# Mutating a nanobody against a cupin domain protein

The target was a cupin domain-containing protein from Pseudomonadota.

Target sequence: MALQHAQSGEIIRPLSAEPQAELRSQALVSTPSLEIMRLVLKAGHVVPSHAVAGPITIHCLQGVIEVQAEGRWQRLHNNELMYLAENAEHALQVIADTVTLVTIQRLPRGF

Starting nanobody, numbered sequentially along the chain: QVQLQESGGGLVQAGGSLTLSCAVSGLISSDYYMGWFRQAPGKEREFVAAIDWSDGRTYYTDSVKGRFTISRDNAKNTVFLQMNSLKPEDTAVYYCAADKGGTLSSFILGVGDDYWGQGTQVTVSS

Predicted starting complex, target first:
Amino acid sequence: MALQHAQSGEIIRPLSAEPQAELRSQALVSTPSLEIMRLVLKAGHVVPSHAVAGPITIHCLQGVIEVQAEGRWQRLHNNELMYLAENAEHALQVIADTVTLVTIQRLPRGF
Amino acid sequence: QVQLQESGGGLVQAGGSLTLSCAVSGLISSDYYMGWFRQAPGKEREFVAAIDWSDGRTYYTDSVKGRFTISRDNAKNTVFLQMNSLKPEDTAVYYCAADKGGTLSSFILGVGDDYWGQGTQVTVSS
Repeated sequence: MALQHAQSGEIIRPLSAEPQAELRSQALVSTPSLEIMRLVLKAGHVVPSHAVAGPITIHCLQGVIEVQAEGRWQRLHNNELMYLAENAEHALQVIADTVTLVTIQRLPRGF
Repeated sequence: QVQLQESGGGLVQAGGSLTLSCAVSGLISSDYYMGWFRQAPGKEREFVAAIDWSDGRTYYTDSVKGRFTISRDNAKNTVFLQMNSLKPEDTAVYYCAADKGGTLSSFILGVGDDYWGQGTQVTVSS
């Protein structure tokens, strides 16, 4: 099942659902160099520790999400953003139902 | 033409063990993730475990840590999930998945454009 991705120049509205659809977690942009994901997650959801080759941003649009990075957990509230360098280990924990935008610069694995 | 086939599901009593396996056929790059997801009736599919094929690093959702172990057979393109100390809340259809060029983040979150098996039922009775 192919995901719907935005084309270059299209406006993304991450807090709006497609017509006749519920707002859900989804890759919004996926190119060889860039991935943008919208996460729609309920309180209590946990993403285990992992890393990606390129740098990332984690931008909480709504709700509260905790990010474990650099040896500690830190909360992101509405409109707060965390930058993580390439290969930075991180985990996520949803504290209050969230819509969160994650942007990943993609690099070859093992870079 | 990539195909994933799960096996090993069944009925087991609480506290018991099962081993799931997933055989991969078709064209797969050597630089990929494989893993297991599960879906209980009326619930969304959730991540269970993953293994990075390049370095063997493993990842687990918190509710299965210490009870489940993901492993691989490098020669046979086969991934295993050893499930110990099973609980009724582990009852679900378990799906094998293989990464199709996404990131680890999109794989763990189940939002990538990945390959999926048909699923195998695991039922844990109390």

Every structure and binding effect here was computed, and none was measured.

## Step 1: L104->S

L104->S was predicted to make essentially no difference to binding. In the nanobody's CDR3, leucine had rested against target H50, whereas serine hydrogen-bonded to the backbone of target A51. Nearby, binder T103 lost its packing against target E35, and binder S106 lost its hydrogen bond to it. Gains and losses may have cancelled, and the starting sequence remained the working design.

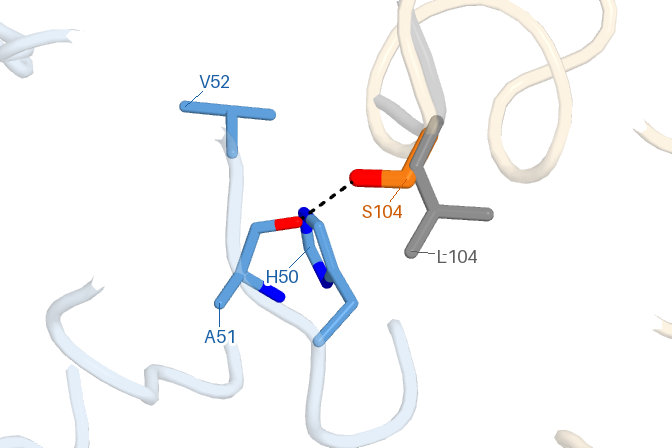
L104->S beside target H50, A51 and V52, with the old side chain in gray, the new one in orange and target residues in blue. Only one of the repeated predictions is pictured each time, with dashes for its possible hydrogen bonds; a bond that most other predictions lack is treated as absent in the text.

## Step 2: D31->N

Computed against the working design, D31->N came out positive for binding. The CDR1 aspartate had met target R109 through a salt bridge, a backbone hydrogen bond and packing. Asparagine, its neutral counterpart, held no steady contact, although binder Y32 now lay against R109. That exchange does not readily explain the gain. The mutation was kept.

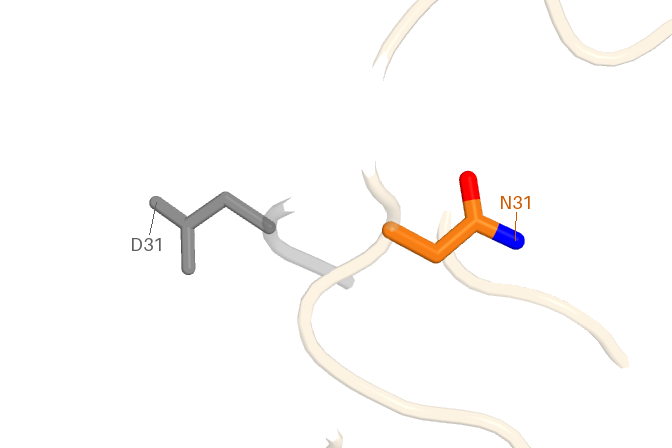
D31->N, with the old binder laid onto the new pose and no target residue near enough to draw.

## Step 3: G102->V + S106->N

For the G102->V + S106->N variant, predicted binding was far worse. In CDR3, G102 had grazed target E35 and R106, while S106 had hydrogen-bonded to E35. With both enlarged, the nanobody could not be placed reliably on the target. Crowding is plausible, but this step could not separate the two mutations, and both were dropped.

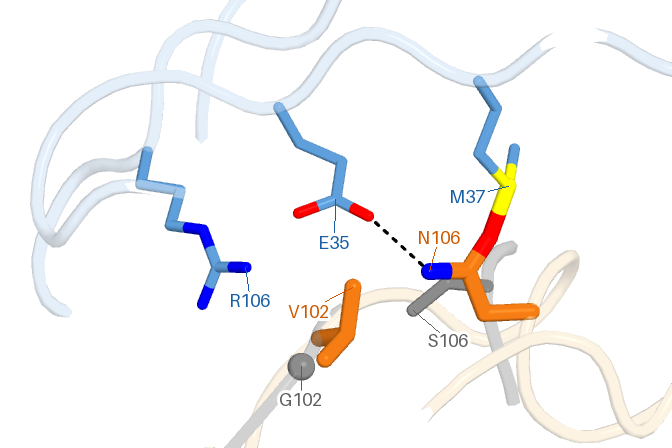
G102->V and S106->N with target E35, M37 and R106.

## Step 4: D55->S + Y59->N + D99->T

The model flagged D55->S + Y59->N + D99->T as probably tighter than the working design. In CDR2, position 59 traded packing against target H50 for a hydrogen bond to the backbone of target S49, and position 55 gave up a faint contact with target R109. Position 99, in CDR3, had no steady contact before or after, and binder Y32 stopped leaning on R109.

Removing two negative charges may have helped, but no single mutation could be credited. All three were carried forward.

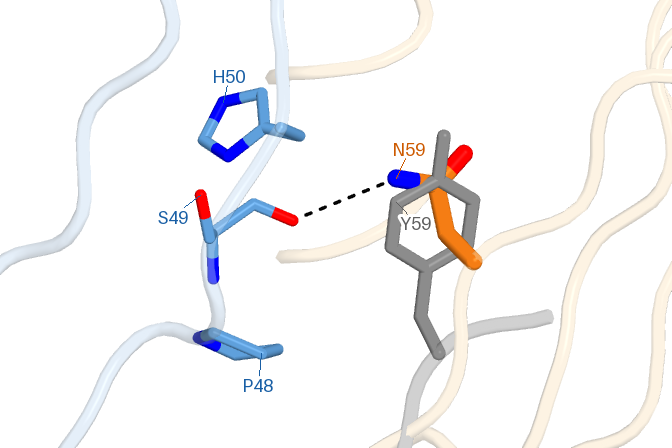
Y59->N with target P48, S49 and H50.

## Step 5: N59->Y

Our model estimated that N59->Y left binding about the same. Restoring the CDR2 tyrosine swapped the hydrogen bond to target S49 back for packing against target H50. Either interaction seemed to serve, which suggests that the previous gain came from D55->S, D99->T or both. The working design kept N59.

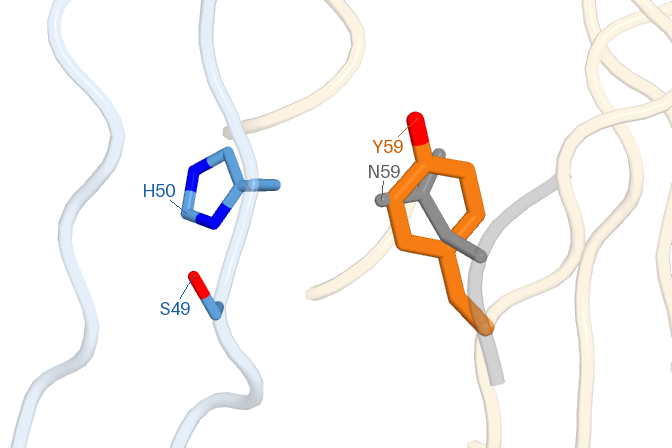
N59->Y with target S49 and H50.

## Step 6: S106->N

S106->N on its own was predicted to impair binding severely. The CDR3 serine had hydrogen-bonded to target E35 while sitting against target M37, and the variant had no trustworthy bound structure. Asparagine can also donate hydrogen bonds, but its larger amide may not fit where the short hydroxyl did. This mutation, enough by itself for a loss like that in step 3, was discarded.

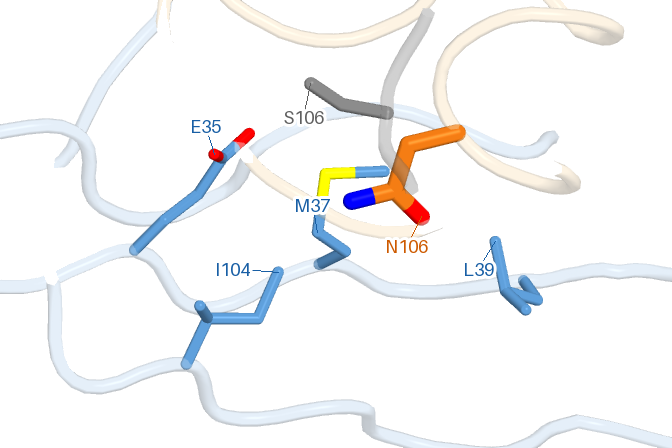
S106->N with target E35, M37, L39 and I104.

## Step 7: S105->I

The computed outcome of S105->I was strongly negative relative to the working design. This CDR3 serine had hydrogen-bonded to target H50, and with isoleucine no convincing binding position emerged. Isoleucine removes the hydroxyl and adds branched, nonpolar bulk, either of which could have been responsible. Serine stayed.

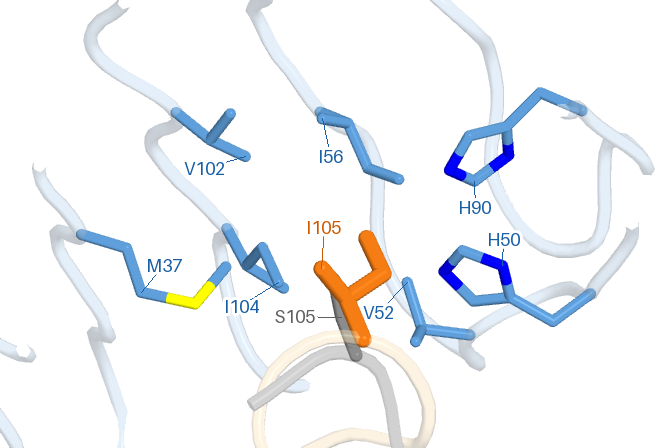
S105->I laid onto the earlier design's pose, among target residues including M37, H50, V52 and H90.

## Step 8: G102->D + L104->V + I108->V

With G102->D + L104->V + I108->V, the interface was predicted to bind far worse. Of these CDR3 residues, I108 had packed against target P48 and H50, L104 had skimmed target H50, A51 and V52, and G102 had lain close to target E35 and R106. The variant's placement was too uncertain to assign new contacts.

An aspartate near E35 could be repelled, and the shorter valines could weaken packing, but the causes were not separable. None was kept.

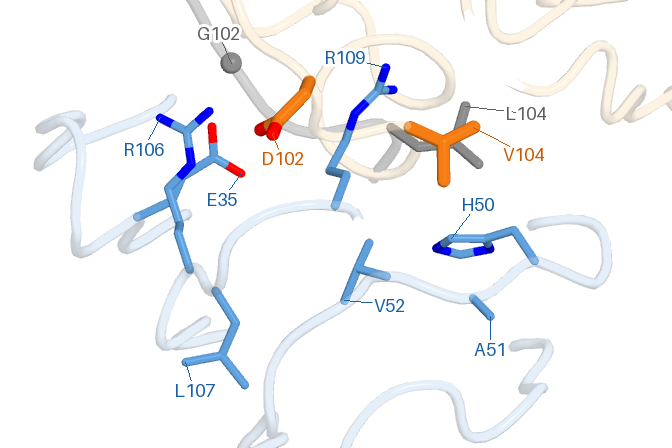
G102->D and L104->V laid onto the earlier design's pose, with target residues including E35, H50, V52 and R106.

## Step 9: S106->G

In the predictions, S106->G registered as probably much looser than the working design. Without its side chain, this CDR3 position lost the hydrogen bond to target E35 and only brushed target M37. The nanobody shifted, and its T103 no longer packed against E35.

Since both a larger and a smaller residue fared badly, the site appeared to need a compact hydroxyl. Serine was retained.

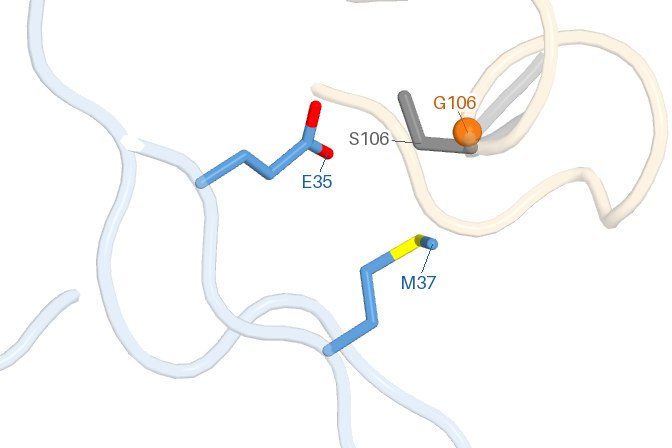
S106->G with target E35 and M37.

## Step 10: Y32->F + T103->D + S106->N

Our model estimated that Y32->F + T103->D + S106->N sharply diminished binding. In CDR3, T103 had hydrogen-bonded to target E35 and nestled against target E35, I104 and R106, while binder S106 also bonded to E35. Y32, in CDR1, had only just reached target R109. No reliable complex emerged for the variant.

Aspartate beside a glutamate is chemically unpromising, but S106->N had already been damaging alone, so the other two mutations could not be judged. The set was dropped.

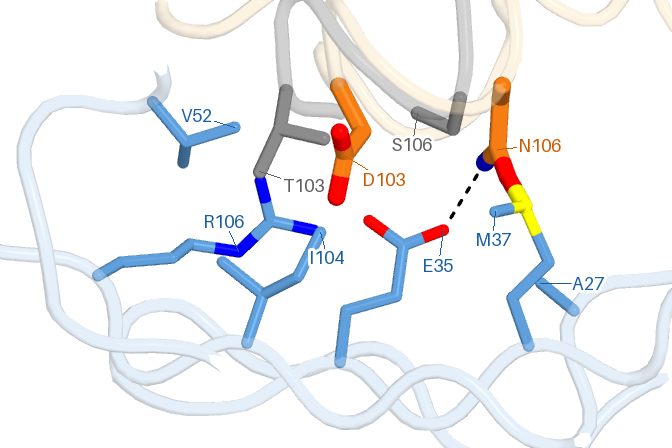
T103->D and S106->N with target residues including E35, M37, I104 and R106.

## Step 11: N59->Y + T103->S

N59->Y + T103->S had little predicted effect on binding. In CDR2, Y59 again packed against target H50, and binder R57 took over hydrogen bonding to the backbone of target S49. In CDR3, S103 lost threonine's packing and backbone hydrogen bond but still hydrogen-bonded to target E35.

As N59->Y alone had been neutral, threonine's hydroxyl seemed to matter more than its methyl group. The working design was unchanged.

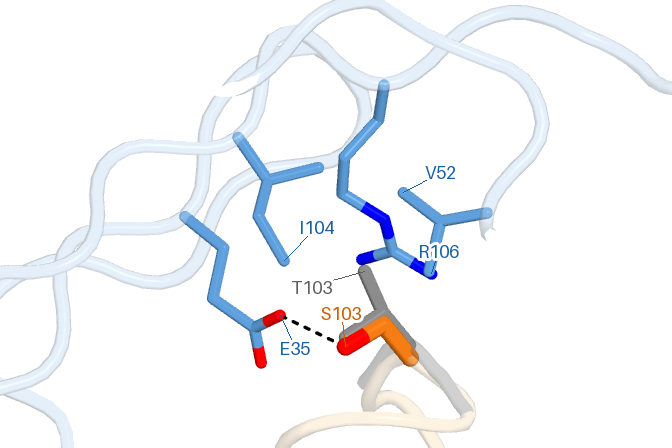
T103->S with target E35, V52, I104 and R106.

## Step 12: G102->I

Compared computationally with the working design, G102->I was strongly negative for binding. The CDR3 glycine had made only glancing contact with target E35 and R106, yet isoleucine left the nanobody without a dependable pose.

Valine and aspartate had also appeared here in poorly faring variants, though alongside other mutations. The loop may need glycine's small size or its unusual backbone freedom. Glycine stayed.

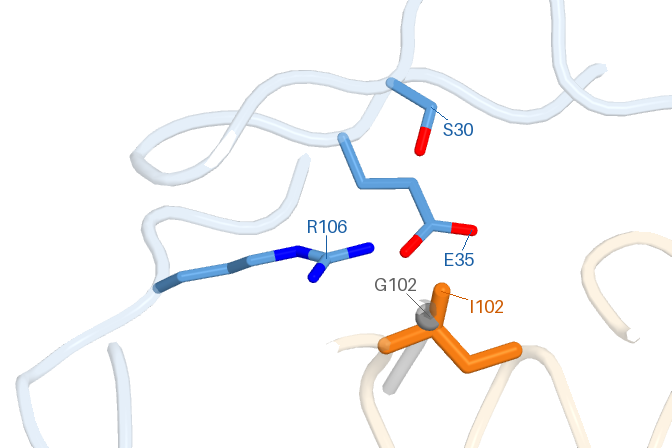
G102->I with target S30, E35 and R106.

## Step 13: D52->R + R57->S + N59->Y

For the D52->R + R57->S + N59->Y variant, modelled binding was far weaker. These CDR2 mutations removed the partners in two salt bridges, binder D52 with target R109 and binder R57 with target E89, along with the asparagine that bonded to target S49. The new complex could not be modelled with confidence.

N59->Y had been harmless alone. Putting arginine opposite R109 is a likely source of repulsion, although that change was not isolated. All three were discarded.

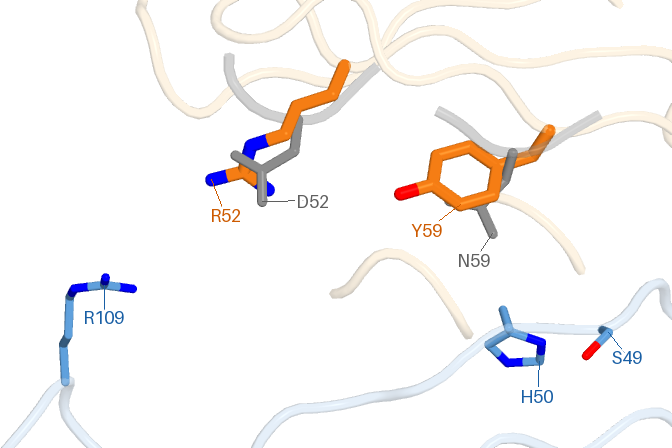
D52->R and N59->Y with target S49, H50 and R109.

## Step 14: R57->M

The model flagged R57->M as probably indistinguishable from the working design. The CDR2 arginine's salt bridge to target E89 disappeared, and methionine found no lasting contact. The bridge therefore looked dispensable, as solvent-exposed ones often are, which added to the suspicion of D52->R in step 13. The working design retained R57.

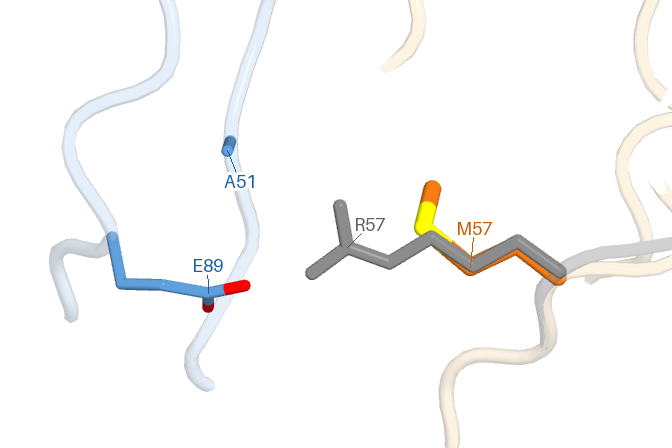
R57->M with target A51 and E89.

## Step 15: L104->M + I108->L

By our model's estimate, L104->M + I108->L diminished binding. In CDR3, M104 settled against target H50, which leucine had touched only lightly. L108 kept isoleucine's contact with H50 but lost the one with target P48. Moving the side chain's branch point may have spoiled the fit against that proline, though neither mutation was tested alone. The pair was dropped.

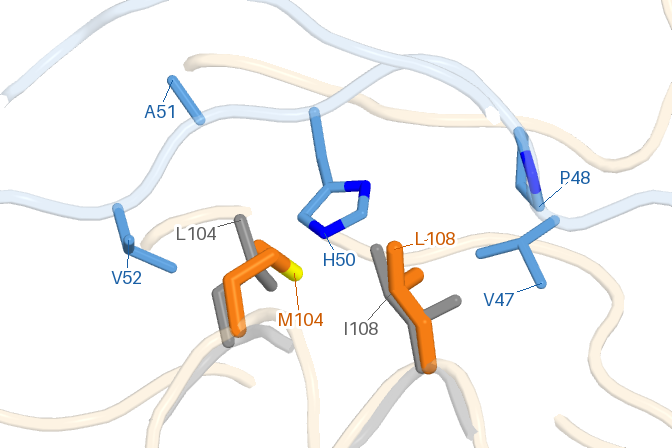
L104->M and I108->L with target residues including P48, H50 and V52.

## Step 16: N59->Y + L104->I

N59->Y + L104->I was predicted to improve binding. Both CDR2 Y59 and CDR3 I104 packed against target H50, which L104 had merely grazed. Binder R57 replaced N59 in bonding to the backbone of target S49, while framework F47 lost its packing against target P48.

N59->Y had been neutral on this same background, so the gain pointed to L104->I, alone or together with the tyrosine. Isoleucine branches closer to the backbone than leucine and may sit more snugly against the histidine ring. Both mutations entered the working design.

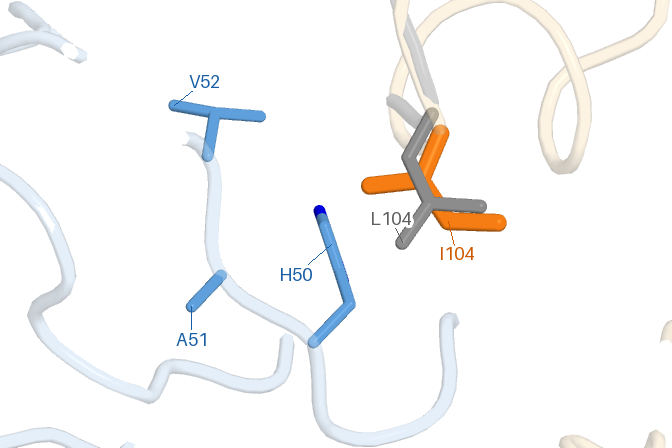
L104->I with target H50, A51 and V52.

## Step 17: G101->T + T103->N

Computed against the updated working design, G101->T + T103->N was strongly negative for binding. Both CDR3 positions kept their partners: T101 hydrogen-bonded to target R106, as glycine had through its backbone, and N103 hydrogen-bonded to target E35.

However, the packing of T103 was gone, as were the hydrogen bonds from binder S105 to target H50 and from binder S106 to E35. The new side chains may have made their own bonds at the cost of displacing the rest of the loop. Neither was kept.

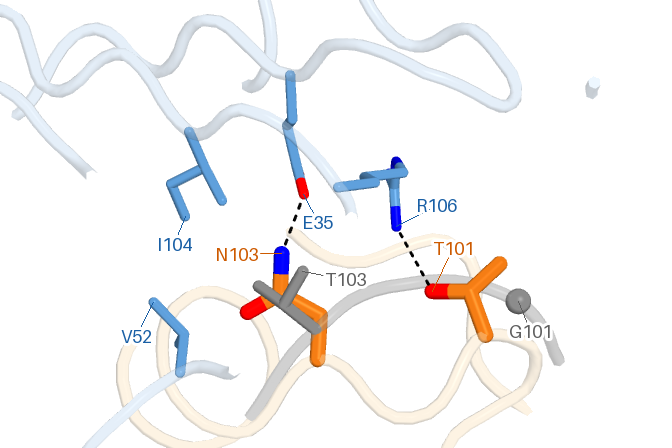
G101->T and T103->N with target E35, V52, I104 and R106.

## The resulting design

The best design was the one from step 16, and it was predicted to bind far better than the start, with a confidently modelled interface. It carried D31->N + D55->S + D99->T + L104->I, with position 59 back at its original tyrosine. In this complex, binder N31 rested against target R109.

Final sequence: QVQLQESGGGLVQAGGSLTLSCAVSGLISSNYYMGWFRQAPGKEREFVAAIDWSSGRTYYTDSVKGRFTISRDNAKNTVFLQMNSLKPEDTAVYYCAATKGGTISSFILGVGDDYWGQGTQVTVSS

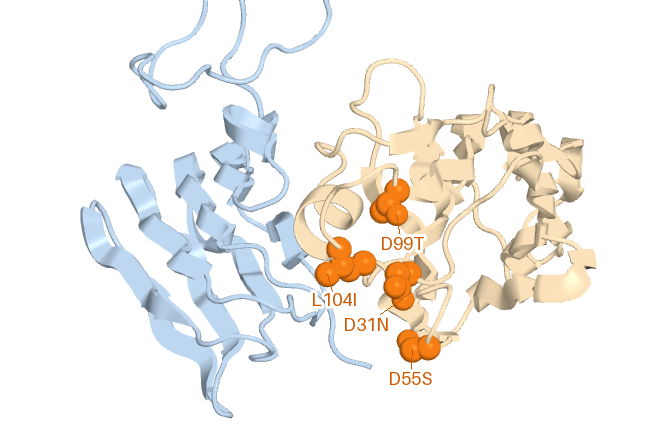
The whole final complex, with the target in pale blue, the binder in pale orange and side chains that differ from the start as orange spheres.

## What this target wants from a binder

The predictions favored a CDR3 that offers small hydroxyl side chains to the target: threonine or serine at binder position 103 and serine at 106 for target E35, and serine at 105 for target H50. They also favored glycine at 102, and the best design kept G101, whose backbone bonded to target R106.

Nonpolar packing surrounded those hydrogen bonds. Binder Y59, I104 and I108 gathered around target H50, with I108 also reaching target P48. Binder L109 and V111 covered target M37 and its neighbours, though neither was varied. In CDR2, D52 and S54 held target R109, while the salt bridge from binder R57 appeared optional. Extra acidity was not rewarded, since the favored designs had neutral polar residues at binder positions 31, 55 and 99.

The predictions argued against bulk at binder positions 102 and 105, and against either enlarging or removing the side chain of S106. More tentatively, because these changes came in combinations, they argued against reversing the charge at 52 or replacing the isoleucine at 108.